# Binder design review: a Listeria lipoprotein

The target is a lipoprotein from Listeria.

Target sequence: MKNKYKTDVKVNNVVPARSAAVVMVEAEKPIQFHTSVIVGFDMRKKELDPSPNVWSEEGNVEGAIVSGLYAKAYKQEFEKLNSVSKQLASEYSFNGINQIAIEKTHASGYEQKYFFVSVSSLDFPKVYQAYIENTAIDPATLQKLFTEVEDFRNKIDIPLTYFNNKKGLPEQNIVDDMGEELKKISGLPKGTYSISVYKNFIVDRVGLPNGDSTDSEEIQK

Starting binder: GPYIMTDEQFKRHSRAVKKEFRKKGFSQVHVLRKKDADGNSFLKVNAIFEGVRRNFDVWVPKEN

Backbone model:
């Protein structure tokens, strides 16, 4: 393991994570991603299982890169997902995360107003390595590297995130209907989808007050 | 054989994990059911803590 378990990085020092993300973005400008550096020692002090925290934090930057590469590999499918996710917000009168909140949350790679892509570089080591060896790697090559991984759809998560425009949580049947509508739409990126509609829109530049949500079932594409 | 989490168990554990993460100050908590290399079910949790989006692999305790 890298020396990260012994790194004395406080959670309120998120600026170094921004610095790491800036370096990675400059190395591959066509790939849009956001990244973060997780302060694992603080997570262990909060009584979380240290094994899961450690793995997530070790792969955050690399995972952000791989998520951006997935969006590069399937640009047309992600353009459709951007359109569909926006259409769902309008149809059900839900809000997305605003740009200021995205900038302050240090997104985890490819993040858009209504969804983000979550993936571990450990599940796709050849994708990450191929990028390091050729930062101009083409979409067709990326597609082959992603799809050669056994059960790769289960290893790519695409959560859709919305905020209720009213106080309180939306009814379960409403979010179930959103999920059923999403299931019927073809031409979207492969992966495991879910829809979460949170009870409040973030009205401030800092953190969310709570994370209560009404969730759909998982949707495999 | 491997631990296979049922839909009912997933909903119950997901609710409990979300509550625990929110209690610890996380927001926008997403929970997905995943399988590890040995076929055991676990939870992948994505959430924001003090402005940082983080991922966790969480193995729920076995039930009595």
């Amino acid at each position: 393991m890298k020396n990260k378990y012994k790194t004395d990085v406080k959670v309120n020092n998120v600026v170094p994570a921004r610095s790491a993300a800036v370096v990675m973005v400059e190395a591959e400008k066509p790939i849009q991603f956001h990244t973060s550096v997780i302060v694992g020692f603080d997570m262990r002090k909060k009584e979380l299982d240290p094994s899961p925290n450690v793995w997530s934090e070790e792969g955050n930057v690399e995972g952000a890169i791989v998520s951006g590469l997935y969006a590069k590999a399937y640009k047309q499918e992600f353009e459709k997902l951007n359109s569909v996710s926006k259409q769902l917000a309008s149809e059900y009168s839900f809000n997305g995360i605003n740009q200021i909140a995205i900038e302050k949350t240090h997104a985890s790679g490819y993040e858009q107003k209504y969804f983000f892509v979550s993936v571990s570089s450990l599940d796709f080591p050849k994708v990450y390595q191929a990028y390091i060896e050729n930062t101009a790697i083409d979409p067709a090559t990326l597609q082959k590297l992603f799809t050669e991984v056994e059960d790769f759809r289960n290893k790519i998560d695409i959560p859709l995130t919305y905020f209720n425009n009213k106080k309180g949580l939306p009814e379960q049947n409403i979010v179930d209907d959103m999920g059923e509508e999403l299931k019927k739409i073809s031409g979207l990126p492969k992966g495991t989808y879910s829809i979460s509609v949170y009870k409040n829109f973030i009205v401030d530049r800092v953190g969310l007050p709570n994370g209560d949500s009404t969730d759909s079932e998982e949707i495999q594409k | 054989g491997p631990y296979i989490m049922t839909d009912e168990q997933f909903k119950r554990h997901s609710r409990a994990v979300k509550k625990e993460f929110r209690k610890k100050g996380f927001s926008q908590v997403h929970v997905l059911r995943k399988k590890d290399a040995d076929g055991n079910s676990f939870l992948k949790v994505n959430a924001i803590f003090e402005g940082v989006r983080r991922n966790f692999d969480v193995w729920v305790p076995k039930e009595n």

Every structure and binding outcome here comes from prediction, and none is measured.

## Round 1: Arg22 to Tyr, Ser27 to Pro

The starting binder, the first reference, cannot be placed reliably on the target, so its helix residue Arg22 and loop residue Ser27 have no assignable contacts. The predicted effect of replacing both is roughly neutral. The variant's placement is just as uncertain, and neither replacement is kept.

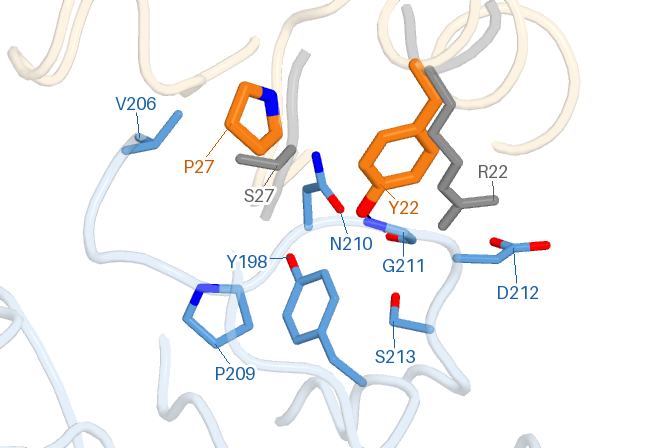
Arg22 to Tyr and Ser27 to Pro, old side chains gray and new ones orange, with target residues including Tyr198 and Pro209 in blue. Here and below, any dashes link polar atoms that lie close in one sampled model; the text follows the consensus of the predictions, so the two can differ.

## Round 2: Trp59 to Tyr

Trp59, in a loop near the binder's C-terminus, likewise has no defined partner. Modelling tyrosine here suggests better binding. The binder now settles into place, with Tyr59 resting against target Ile38 and forming backbone hydrogen bonds with target Val39 and Phe41. The smaller ring may let the main chains approach each other. This variant becomes the reference.

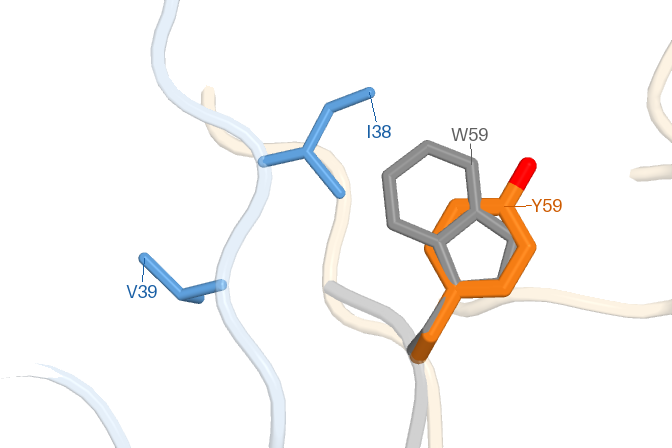
Trp59 to Tyr, superimposed beside target Ile38 and Val39.

## Round 3: Leu32 to Phe

Leu32, on the binder's first strand, lies against target Asp157, Thr192 and Glu218. Should the binder carry phenylalanine here, its affinity is expected to rise. Phe32 covers target Asp157, Pro159, Thr192 and Ser194, while binder Lys44 gains a hydrogen bond to target Ser118. A broad, flat ring probably fits this surface better than branched leucine. Phe32 is carried forward.

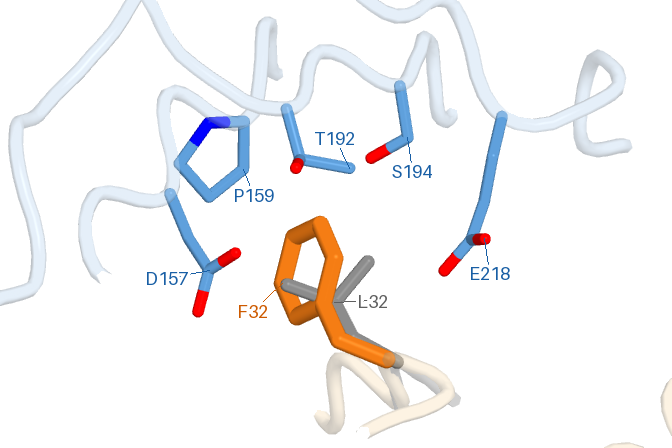
Leu32 to Phe among target Asp157, Pro159, Thr192 and Ser194.

## Round 4: Phe49 to Tyr, Glu50 to Met

Binder Phe49, on the second strand, has no lasting target contact, and loop residue Glu50 only grazes target Ala17 and Val22. The pair likely makes the binder neither tighter nor looser in the model. The binder shifts and Tyr49 meets target Trp55, while Met50 finds no stable partner. With no evident net benefit, the reference stands.

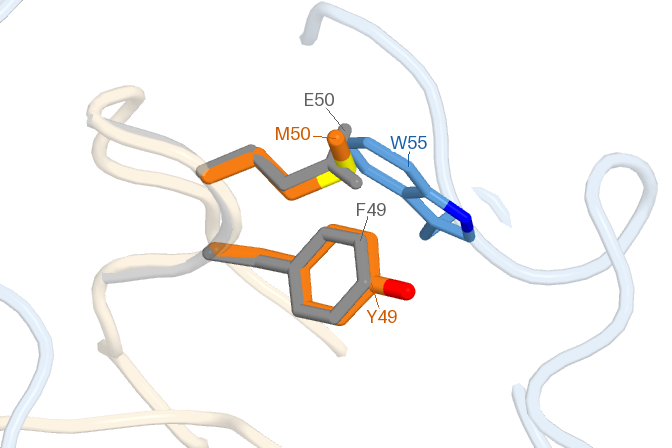
Phe49 to Tyr and Glu50 to Met, superimposed, with target Trp55.

## Round 5: Phe56 to Met

Phe56, on the binder's third strand, brushes target Asn53. Seemingly, the methionine variant's computed affinity is about the same as the reference's. In a shifted pose, Met56 skims target Ser36, Val54, Trp55 and Ser56, and binder Asn55 hydrogen-bonds to target Ser118. Trading one glancing contact for another probably matters little. Phe56 stays.

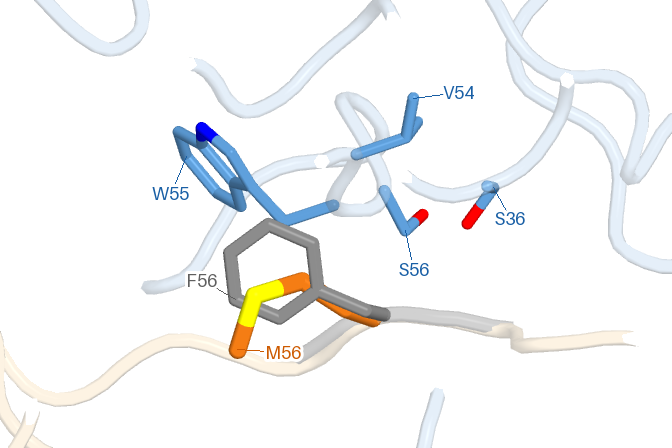
Phe56 to Met, superimposed near target Ser36, Val54, Trp55 and Ser56.

## Round 6: Phe32 to Ile, Phe49 to Leu, Arg53 to Glu, Phe56 to Ile

Binder Phe32 covers the patch around target Pro159, whereas Phe49 and Phe56 make little or no contact. Third-strand Arg53 lies against target Ala107, Ser108 and Phe116, with a backbone hydrogen bond to Asn60. The predicted effect on binding is a large reduction. The variant has no reliable placement. Losing the Phe32 ring and reversing the charge at 53 are plausible causes, though neither is isolated. The set is dropped.

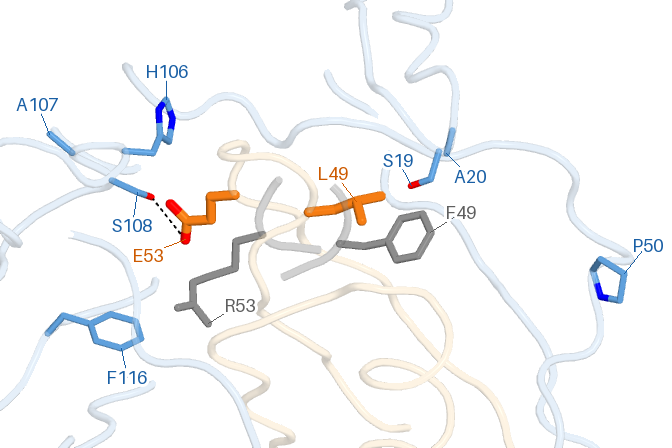
Arg53 to Glu and Phe49 to Leu, with target residues including Ala107, Ser108 and Phe116.

## Round 7: Ser27 to Lys, Gln28 to Glu

In the loop after the binder's helix, Ser27 lightly touches target Leu208, Pro209 and Asn210, and Gln28 leans on Leu208. Modelling the pair suggests better binding. The binder repositions, laying Lys27 along Leu208 and Asn210. Glu28 rests on Pro209, pairs backbones with it and hydrogen-bonds to target Thr161. A closer fit between the loops may explain the gain, and both replacements enter the reference.

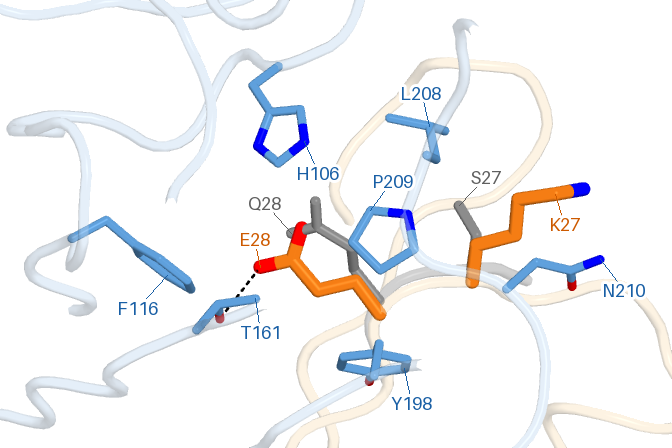
Ser27 to Lys and Gln28 to Glu beside target Thr161, Leu208, Pro209 and Asn210.

## Round 8: Lys27 to Ser, Glu28 to Gln, Phe32 to Leu, Arg54 to Tyr

Binder Lys27 and Glu28 hold the target's Pro209 loop, Phe32 covers the Pro159 patch, and third-strand Arg54 has no regular partner. With these replacements, affinity is expected to fall sharply. Ser27 only grazes the loop, Gln28 lacks the Thr161 bond, and Leu32 misses Pro159 and Ser194. The binder shifts, trading hydrogen bonds elsewhere, and Tyr54 meets target His34. Undoing rounds 3 and 7 probably drives the loss, though Tyr54's share is unknown. The reference is unchanged.

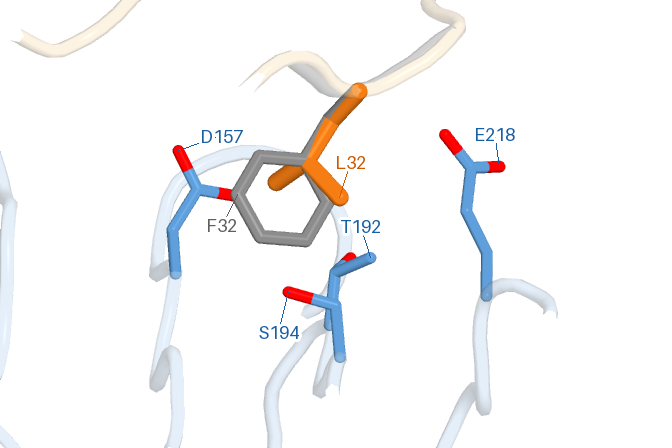
Phe32 to Leu, superimposed among target Asp157, Thr192, Ser194 and Glu218.

## Round 9: Gln9 to Glu, Lys11 to Arg, Glu28 to Asp, Asn46 to Thr

On the binder's helix, Gln9 has no persistent contact and Lys11 forms a salt bridge with target Glu217. Glu28 bonds to target Thr161 and Pro209, while second-strand Asn46 touches target Phe116 and bonds to Ser118. By prediction, the set likely makes a tighter binder.

Arg11 keeps the salt bridge and also lies against Glu217, and in the shifted pose binder Arg22 gains a hydrogen bond to target Tyr198. These gains may outweigh the losses: Asp28 holds Pro209 but not Thr161, Thr46 makes only faint contact, and binder Arg53 releases target Asn60. Glu9 remains unengaged. All four replacements are carried forward, with none individually credited.

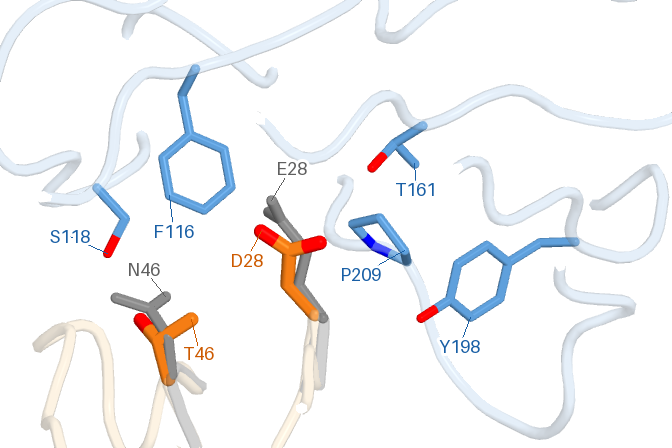
Glu28 to Asp and Asn46 to Thr, superimposed near target Phe116, Ser118, Thr161 and Pro209.

## Round 10: Lys44 to Tyr

Lys44, on the binder's second strand, hydrogen-bonds to target Ser118 and forms a salt bridge with Asp157. The tyrosine variant's predicted affinity seems about equal to the reference's. Tyr44 keeps the Ser118 bond without the bridge, and a shift lets binder Arg53 and Asn55 hydrogen-bond to target Asn60, perhaps compensating. Lys44 stays.

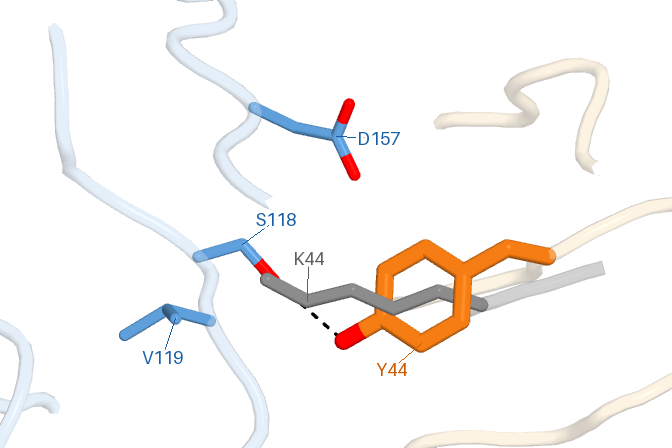
Lys44 to Tyr beside target Ser118, Val119 and Asp157.

## Round 11: Phe32 to Arg

Binder Phe32 spans target Asp157, Pro159, Thr192 and Ser194. Judged against the reference, the computed effect of arginine is a large reduction in binding. Arg32 still touches Asp157 and Pro159 and hydrogen-bonds to Ser194, but leaves Thr192. Partly burying a charge probably costs more than that bond returns, even with a new salt bridge from binder Arg53 to target Glu111. Phe32 is retained.

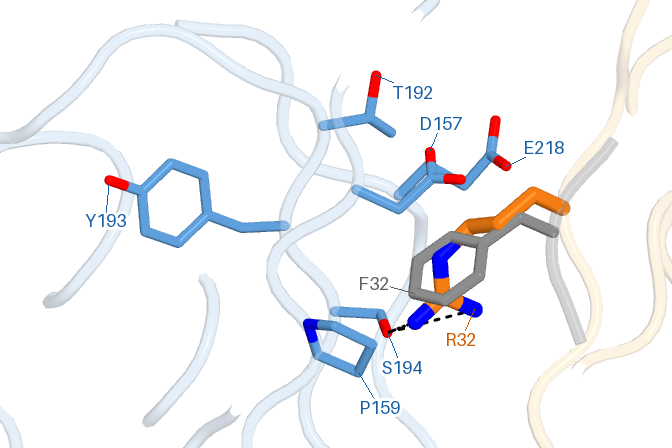
Phe32 to Arg among target Asp157, Pro159, Thr192 and Ser194.

## Round 12: Lys34 to Glu

Lys34, on the binder's first strand, forms a salt bridge with target Asp157 and hydrogen-bonds to the backbone of Asn154. Modelling glutamate suggests poorer binding. Glu34 loses both interactions and sits near target Asp123, where like charges probably repel. As the binder shifts, its Arg33 pairs with target Glu218, but Lys44 loses its Ser118 bond. The reference keeps Lys34.

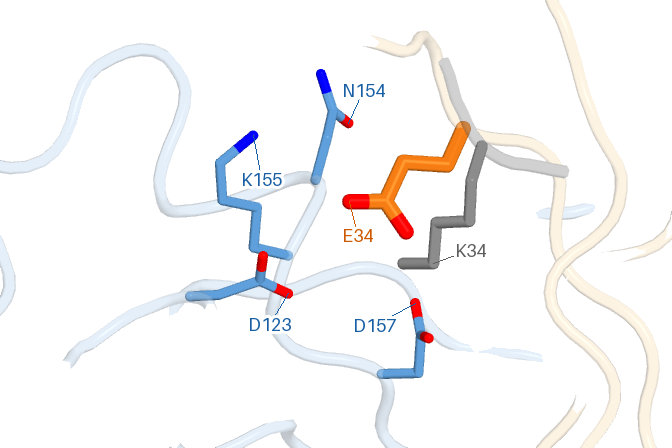
Lys34 to Glu near target Asp123, Asn154 and Asp157.

## Round 13: Phe21 to Leu, Arg22 to Ser, Gly51 to Asn, Arg53 to Met

Binder Arg22 hydrogen-bonds to target Tyr198, Ser213 and the Gly211 backbone, while its helix neighbour Phe21 is unengaged. Loop residue Gly51 grazes target His106, and Arg53 rests on target Phe116. Should the binder carry all four replacements, its affinity is predicted to fall.

Ser22 retains only the Gly211 bond. In the shifted pose, Asn51 meets target Val15 and Met24, Met53 contacts target Ser108 and Asn60, and binder Asp28 nears the like-charged target Glu111. That repulsion and the lost Arg22 network may outweigh new hydrogen bonds from binder Lys18. None of the four is kept.

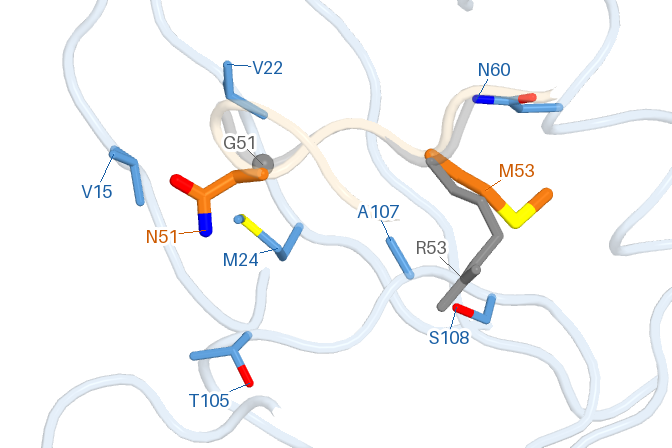
Arg53 to Met and Gly51 to Asn, superimposed near target Val15, Met24, Asn60 and Ser108.

## Round 14: Phe32 to Tyr

This replacement adds a hydroxyl to the binder ring covering the target's Pro159 patch. It likely makes a looser binder in the model. Tyr32 keeps the ring's partners, reaches target Glu218 and hydrogen-bonds to Ser194, but the binder moves and its Arg11 loses packing against target Glu217. As with arginine, accommodating a polar group here may cost more than the Ser194 bond repays. Phe32 remains.

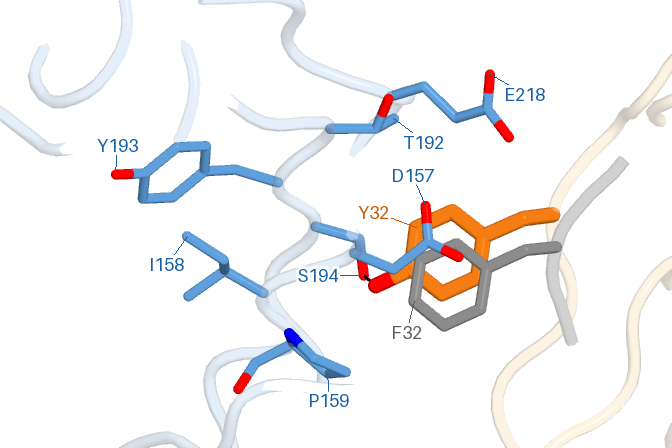
Phe32 to Tyr among target Asp157, Pro159, Ser194 and Glu218.

## Round 15: Arg11 to Tyr, Arg53 to Gln

Binder Arg11 lies against target Glu217 in a salt bridge, and Arg53 contacts target Phe116. Seemingly, this variant's computed affinity is lower than the reference's. Tyr11 still touches Glu217 and hydrogen-bonds to the target's Glu218 backbone, Gln53 stays on Phe116, and binder Lys27 slips off target Asn210. The missing salt bridge is a plausible cause, though Gln53 may contribute. Both arginines stay.

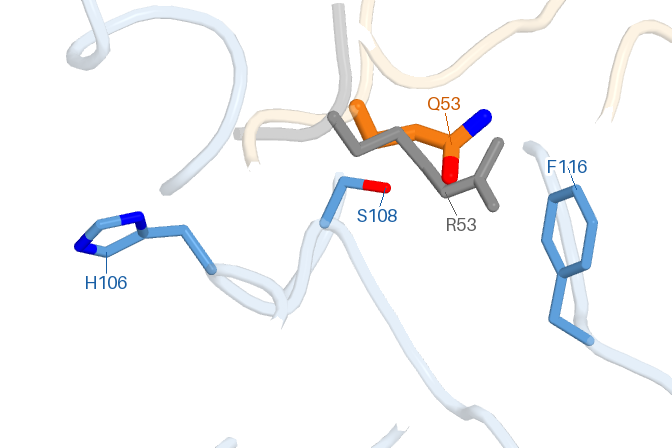
Arg53 to Gln beside target His106, Ser108 and Phe116.

## The best design and what the target wants

The round 9 variant ranks best, with far better predicted binding than the start. It carries Glu9, Arg11, Lys27, Asp28, Phe32, Thr46 and Tyr59.

Final binder: GPYIMTDEEFRRHSRAVKKEFRKKGFKDVHVFRKKDADGNSFLKVTAIFEGVRRNFDVYVPKEN

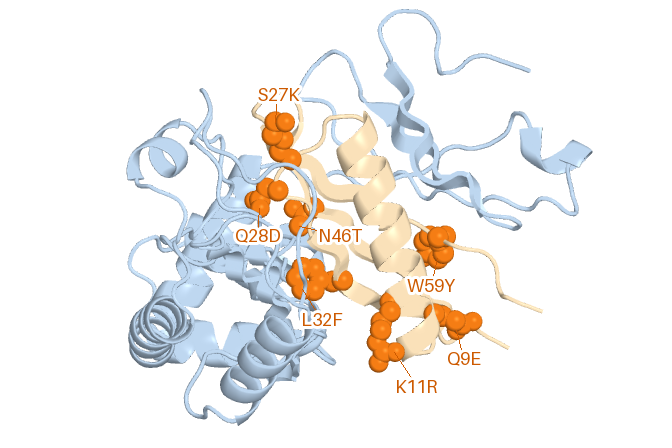
The final complex, target pale blue and binder pale orange, with side chains that differ from the start as orange spheres.

The predictions most clearly favor a nonpolar aromatic ring at binder position 32, where phenylalanine outranks leucine, tyrosine and arginine. Single replacements also support tyrosine over tryptophan at 59, against target Ile38, and lysine over glutamate at 34, beside target Asp157.

Around these, the models favor basic side chains facing acidic or polar target residues: Arg11 at Glu217, Lys18 at Asp215, and Arg22 at Tyr198 and Ser213. They also favor Lys27 and an acidic residue at 28 along the target's Pro209 loop, and Arg53 on target Phe116. These preferences rest on grouped replacements or, for Lys18, on contacts alone.

Binder positions 44, 49, 50 and 56 tolerate some change without predicted gain. The predictions argue against polar or charged groups at 32, a negative charge at 34, and treating an added hydrogen bond as sufficient evidence of tighter binding.